Side-chain changes in a minibinder against a Phascolarctobacterium single-stranded DNA-binding protein

A phenylalanine on a β-strand, offering its aromatic ring amid valines and lysines, was the most distinctive residue of the site examined here. The target was the single-stranded DNA-binding protein of Phascolarctobacterium, and the binder was a helical minibinder of 72 residues. All structures and outcomes were computed predictions, with no experimental check.

Target sequence: MNNIEVTGRLTKDPEIKYTATGVVVAKFRLAENIYNKKEGKKDAQFHNVVAFGKVAENIGNTLSKGRKIHVSGSVKHSNYLKDEERRTFTEIAVRTFEYCDSKPDTNTTPKPAA

Starting binder sequence: GITLDEFREELAFVGRNLALNGDRVSREQLRAAAFEYAWMVRHGEPYDSPEARRAFDERMARVKAEEDAANQ

Backbone model:
Amino acid sequence: MNNIEVTGRLTKDPEIKYTATGVVVAKFRLAENIYNKKEGKKDAQFHNVVAFGKVAENIGNTLSKGRKIHVSGSVKHSNYLKDEERRTFTEIAVRTFEYCDSKPDTNTTPKPAA
Amino acid sequence: GITLDEFREELAFVGRNLALNGDRVSREQLRAAAFEYAWMVRHGEPYDSPEARRAFDERMARVKAEEDAANQ
């Protein structure tokens, strides 16, 4: 089984590419918040993400920089040579995603006491 | 470049992802998506430089020629 789930925010608008035959490929990066106790500040871990087809279209139509989402998918490791140097590229292939943005905190006002 | 074996691996990968989400695509659509993904992984931006564009076009033409020969 190859399953990964990551919650994070888009670092910029998704890149949407259309093949000559109309299949959509979406690429984006998620920033996952990670606390760095040694330096007393927040750090981020970045995840490269790819999607294909209808889910990629939905990503392009609904997501933008700063949106918080939960991605369920699989990990893809690609090993290759470039300039005689061994390279590994890792991405999350999206199966599904869900919005994690909370509605604005409007502090639901209780009924006034008379 | 992309070898034929690498392309076939990415073809299977992209095909599984499209199928899992219920996408129905033609063979040509699948092949184009798989080739673009395979290229982006190995070379980054497929159209960002004249060298990348030329290499992309050459490999696409080779894959198309291999398919045409298989259909004869």
């Amino acid at each position: 089984m190859n399953n990964i789930e990551v919650t994070g925010r888009l670092t910029k608008d998704p890149e949407i590419k259309y093949t000559a035959t109309g299949v959509v490929v979406a690429k984006f990066r998620l920033a996952e918040n990670i606390y760095n106790k040694k330096e007393g500040k927040k750090d981020a871990q970045f995840h490269n993400v790819v999607a294909f087809g209808k889910v990629a279209e939905n990503i392009g139509n609904t997501l933008s920089k700063g949106r918080k989402i939960h991605v369920s998918g699989s990990v893809k490791h690609s090993n290759y040579l470039k300039d005689e140097e061994r390279r590994t590229f890792t991405e999350i292939a999206v199966r599904t995603f869900e919005y994690c943005d909370s509605k604005p905190d409007t502090n639901t006002t209780p009924k006034p006491a008379a | 470049g992309i070898t034929l074996d690498e392309f076939r691996e990415e073809l299977a990968f992209v095909g599984r992802n499209l199928a899992l989400n219920g996408d129905r695509v033609s063979r040509e659509q699948l092949r184009a998506a798989a080739f673009e993904y395979a290229w982006m992984v190995r070379h980054g931006e497929p159209y960002d430089s004249p060298e990348a564009r030329r290499a992309f076009d050459e490999r696409m033409a080779r894959v198309k020629a291999e398919e045409d020969a298989a259909n004869q």

In the starting model, F13, V14, N17 and L18 of binder helix 1 gathered around that phenylalanine, target F52, together with Y37 of helix 2. Binder E10 paired with target K76, and binder D23, in the loop between the helices, lay against target G53 and K54. Helix 2 also reached target K17, T21, V23, Y80 and F89. Each mutant was made from and compared with the best design so far, called the reference.

Mutant 1. F13Y lowered the predicted affinity. In the reference, this helix 1 phenylalanine rested against target F52, K76 and A93, whereas the tyrosine version could not be placed on the target with confidence. Tyrosine adds only a hydroxyl, which suggested that the spot lacked either room or a hydrogen-bond partner for a polar group at the ring's tip.

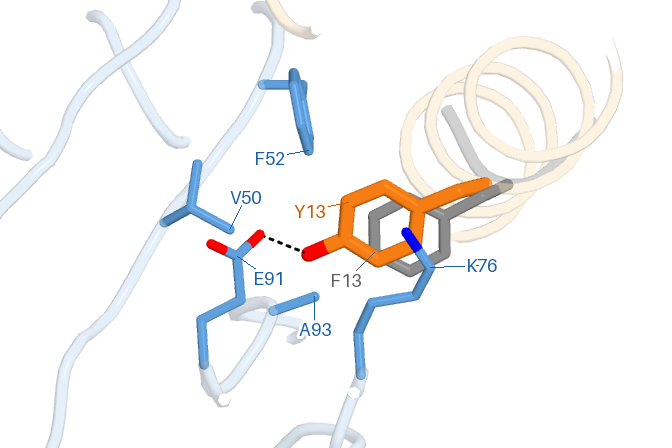
F13Y, with the old side chain in gray, the new one in orange, and target V50, F52, K76, E91 and A93 in blue. These views use one predicted model apiece and draw its polar contacts as dashes; the discussion ignores those that don't recur across predictions.

Mutant 2. V14K/L18G was expected to hurt binding greatly. Both original side chains had touched target F52 from helix 1, and no reliable binding mode emerged without them. A charge beside the aromatic ring and the removal of a leucine could each have disrupted the hydrophobic cluster, but their effects were not separated.

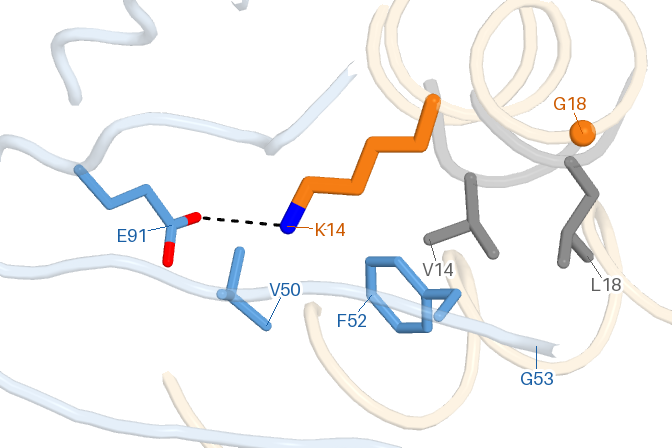
V14K/L18G beside target V50, F52, G53 and E91.

Mutant 3. With N21L/D23T, predicted affinity was lower. Binder N21 had lain against target V55, while binder D23 had contacted target G53 and K54 and hydrogen-bonded to the K54 backbone. The mutant's placement was uncertain. Loss of that hydrogen bond was one plausible cause, though the leucine could also have been responsible.

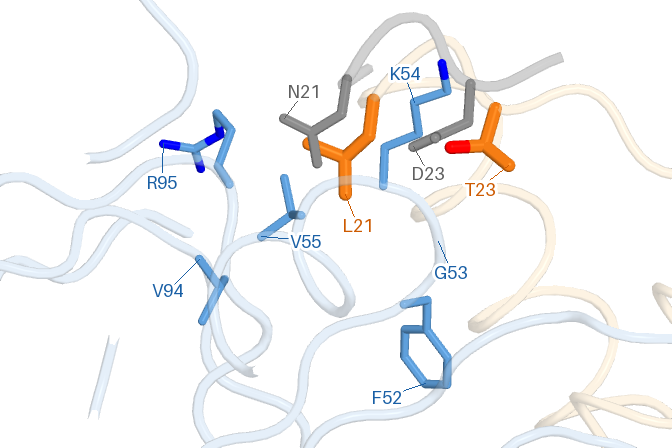
N21L/D23T with target F52, G53, K54, V55, V94 and R95.

Mutant 4. R59Q raised the predicted affinity, and this mutant became the reference. Neither side chain at this helix 3 position kept a contact with the target. Elsewhere, binder E6 gained contact with target Y80 and a hydrogen bond to the target L81 backbone, and binder L18 reached target V23. The binder V41 backbone lost its hydrogen bond to target Y80. The benefit appeared indirect, and the contacts did not show how the glutamine produced it.

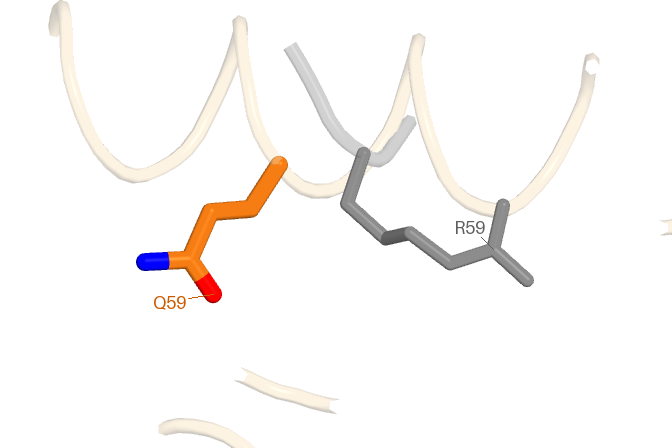
R59Q, with no target residue close enough to be drawn.

Mutant 5. A32V/K64F was expected to help, and both changes were carried forward. In helix 2, A32 had only grazed target T19 and T21, whereas valine settled against T21, plausibly because its extra methyl groups bridged a small gap. Position 64 in helix 3 had no lasting target contact before or after. Binder E45 gained a salt bridge with target K17, while the contacts just acquired by binder E6 and L18 disappeared. This mutant alone could not assign the gain to either change.

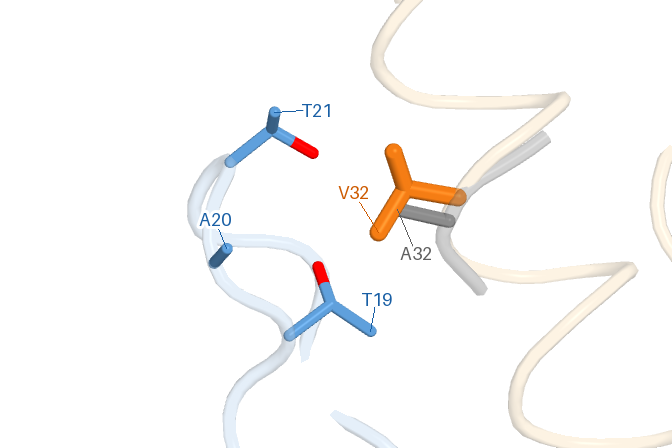
A32V next to target T19, A20 and T21.

Mutant 6. E66L left the predicted affinity about the same and was not kept. Neither glutamate nor leucine at this helix 3 position engaged the target, consistent with the indifference to charge there.

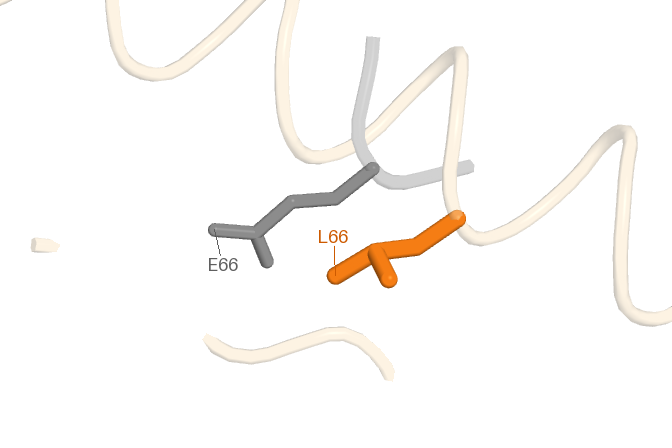
E66L, with no target residue within drawing range.

Mutant 7. E6V/E45L was expected neither to help nor to hurt, so the reference stood. Binder E6 had only brushed target Y80, and valine made no stable contact. In the loop after helix 2, L45 lay against target K17, giving up the salt bridge to it but also removing a negative charge near target E15. Lost attraction and relieved repulsion may have roughly cancelled.

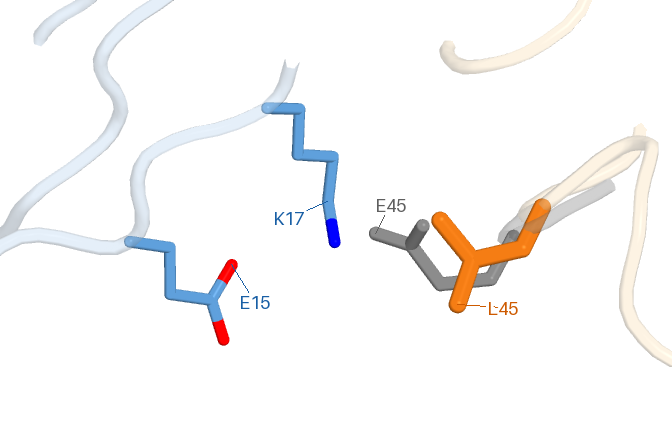
E45L near target E15 and K17.

Mutant 8. Predicted affinity was much lower for F13Y/A33N. Binder F13 had contacted target F52, K76 and A93, and binder A33 had sat against target V23, but the mutant gave no trustworthy arrangement to compare. The drop exceeded that for F13Y alone, suggesting that a larger, polar asparagine fitted poorly against the valine. However, the two mutants came from different references, and A33N was not tested singly.

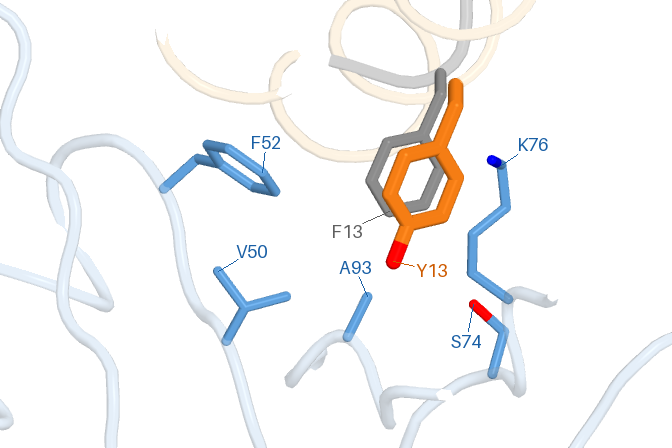
F13Y among target V50, F52, S74, K76 and A93.

Mutant 9. L18I/E36L lowered the predicted affinity sharply. In the reference, binder L18 touched target F52 and binder E36 touched target T19. The mutant complex was too uncertain for its contacts to be read. Isoleucine branches closer to the backbone than leucine and may have met the ring less well, or position 36 may have needed a polar residue. Either change, or both, could have carried the penalty.

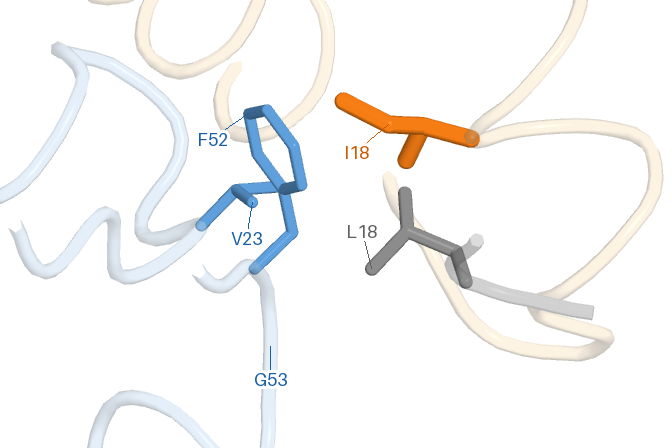
L18I, with the mutant laid onto the reference's pose, beside target V23, F52 and G53.

Mutant 10. F13Q was expected to hurt. Glutamine stayed against target K76 and hydrogen-bonded to the target H77 backbone, but no longer touched F52 or A93. Binder N17 gained a hydrogen bond to the target V94 backbone and binder Y37 reached target V25 and K27, while binder E9 lost a salt bridge with target K76. The new contacts apparently did not repay those lost. Together with F13Y, this pointed to a preference for a wholly nonpolar ring at position 13.

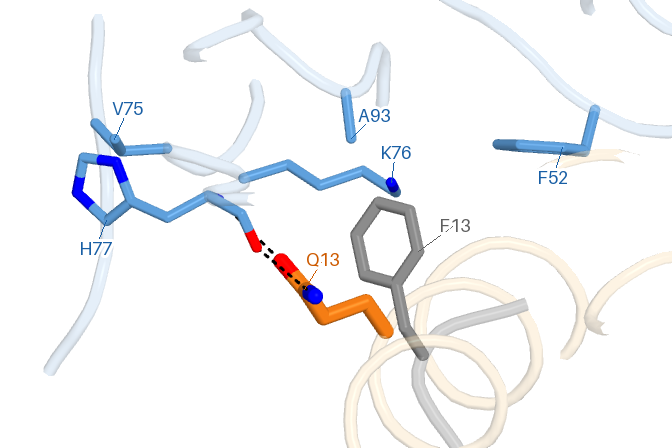
F13Q with target F52, V75, K76, H77 and A93.

Mutant 11. R24D made little difference to predicted affinity and was not retained. This loop residue had no persistent target contact with either charge. The backbone of nearby binder G22 gained a hydrogen bond to target K54, without evident benefit.

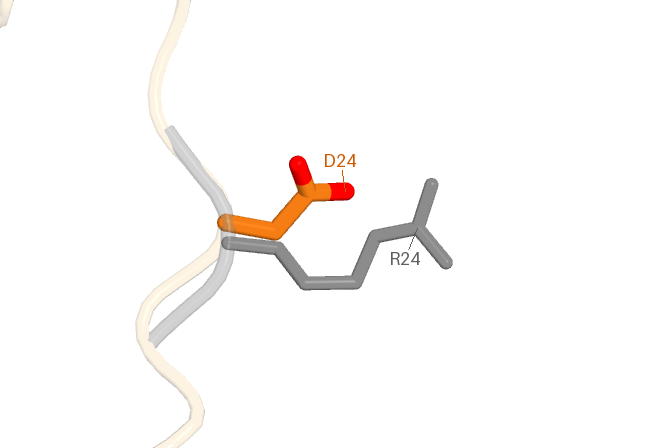
R24D, with no target residue near enough to show.

Mutant 12. For E36N, predicted affinity was essentially unchanged, and the reference was kept. Asparagine touched target T19 as glutamate had, and binder P46 gained contact with target K17. The negative charge at this helix 2 position thus seemed dispensable, at least when the replacement was small and polar.

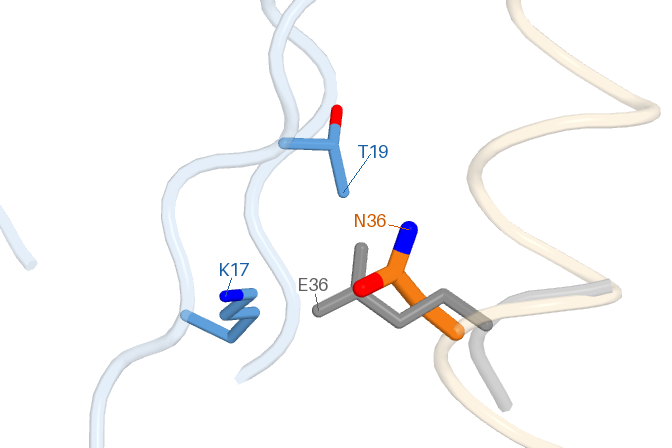
E36N alongside target K17 and T19.

Mutant 13. E36F/E58A was expected to hurt considerably. The phenylalanine extended beyond target T19 to K17 and V25, while position 58 in helix 3 had no regular target contact in either form. Binder E9 lost its salt bridge with target K76, binder D23 lost contact with target G53, and binder E45 no longer lay near target E15. The bulky ring may have shifted the binder at the expense of distant contacts, although a role for E58A could not be excluded.

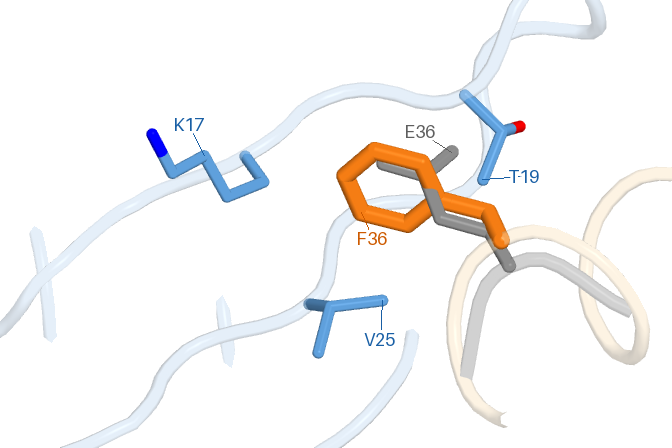
E36F with target K17, T19 and V25.

Mutant 14. V41A gave a lower predicted affinity. Both side chains at this position, late in helix 2, touched target F89, so no lost partner explained the result. Alanine presumably covered less of the aromatic ring and buried less nonpolar surface.

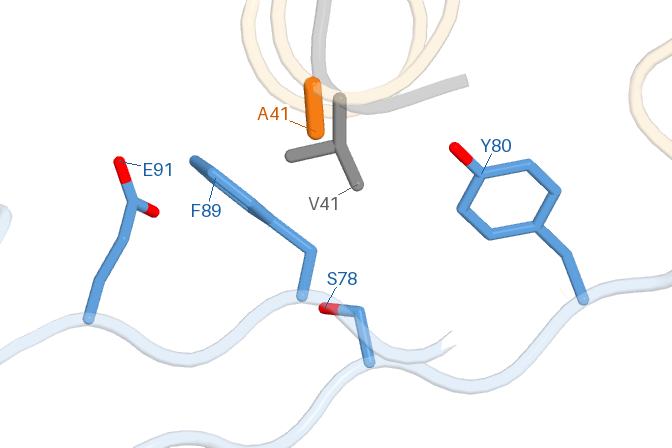
V41A near target S78, Y80, F89 and E91.

Mutant 15. Predicted affinity was higher with E10D, which entered the reference. Both acids formed a salt bridge from helix 1 to target K76, and the contacts alone did not account for the gain. Aspartate is one methylene shorter and may have held the charge in a suitable place with less flexibility to lose on binding.

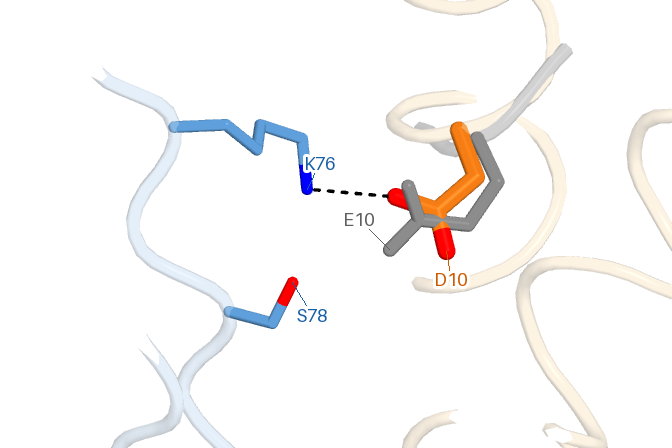
E10D beside target K76 and S78.

Mutant 16. The reversion V32A made the predicted affinity much lower, so valine stayed. Alanine touched target T19 instead of T21. The binder's N-terminal residues G1, I2 and E6 gained contacts with target L81, Y80 and N79, respectively. Meanwhile, binder E9 lost its salt bridge with target K76, and binder D23 lost both its contact with target G53 and its hydrogen bond to the K54 backbone. Because binder F64 remained, this mutant isolated the value of V32, which may have helped to seat the whole binder.

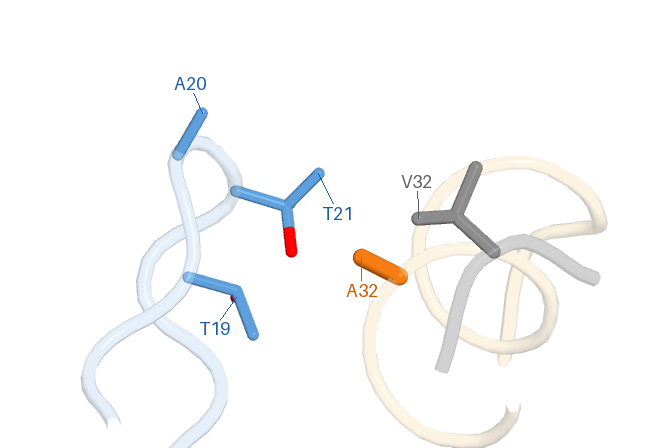
V32A next to target T19, A20 and T21.

Mutant 17. H43N had no appreciable effect on predicted affinity and was not adopted. The histidine, at the end of helix 2, had no consistent target partner, and asparagine only skimmed target K82. So marginal a contact probably contributed little.

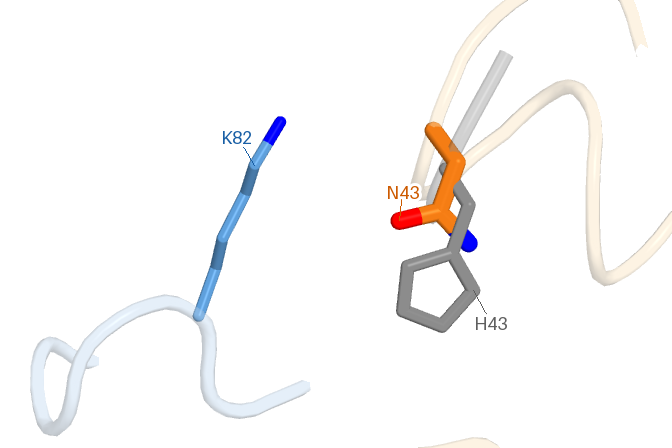
H43N with target K82.

Mutant 18. D10G was expected to hurt binding severely. Glycine abolished this position's salt bridge with target K76. Binder R42 and E45 also lost their packing against target Y80 and K17, respectively, although binder V41 gained contact with target S78. The missing charge was a likely cause, and glycine's tendency to destabilize helices may have added to it.

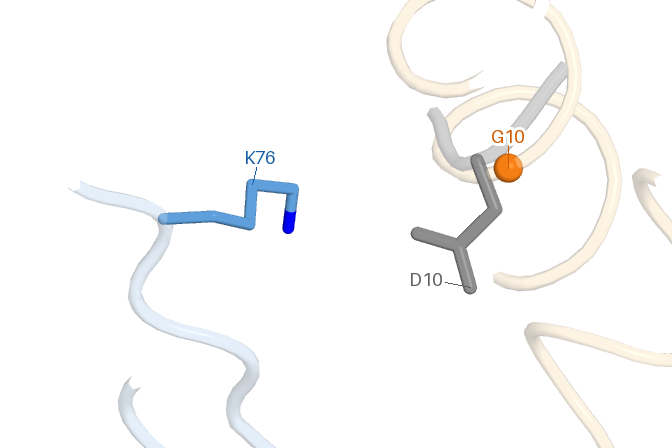
D10G with target K76.

The best design was mutant 15, which carried E10D/A32V/R59Q/K64F relative to the start. Its predicted affinity was much higher than that of the starting binder, and its interface was modelled with confidence.

Final binder sequence: GITLDEFREDLAFVGRNLALNGDRVSREQLRVAAFEYAWMVRHGEPYDSPEARRAFDEQMARVFAEEDAANQ

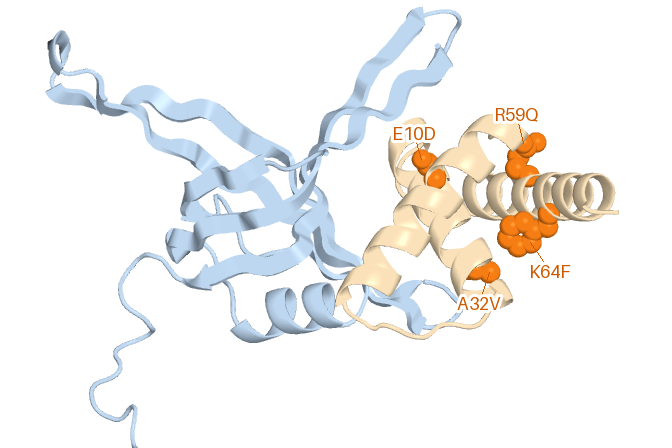
The whole final complex, with the target in pale blue, the binder in pale orange, and the side chains that differ from the start as orange spheres.

Overall, the predictions favored a largely nonpolar cluster around target F52, made of binder F13, V14 and L18 with N17 and Y37 alongside. Phenylalanine was preferred to tyrosine or glutamine at position 13. The evidence for V14 and L18 came only from double mutants, and N17 and Y37 were never varied. Around this core, the predictions favored an acid at binder position 10, preferably aspartate, joining binder E9 at target K76. They also favored valine over alanine at binder positions 32 and 41, against target T21 and F89. Binder Q59 helped without a direct contact, while the contribution of F64 remained unknown.

More tentatively, the predictions favored keeping binder D23 at the target K54 backbone, a small residue at position 33 against target V23, and a polar residue at position 36 against target T19. The changes to avoid were polar or charged groups in the F52 cluster, trimming of either contacting valine in helix 2, loss of the acid at position 10, and possibly large hydrophobic residues at position 36. New contacts did not raise predicted affinity when they came at the cost of those with target F52, G53 and K76.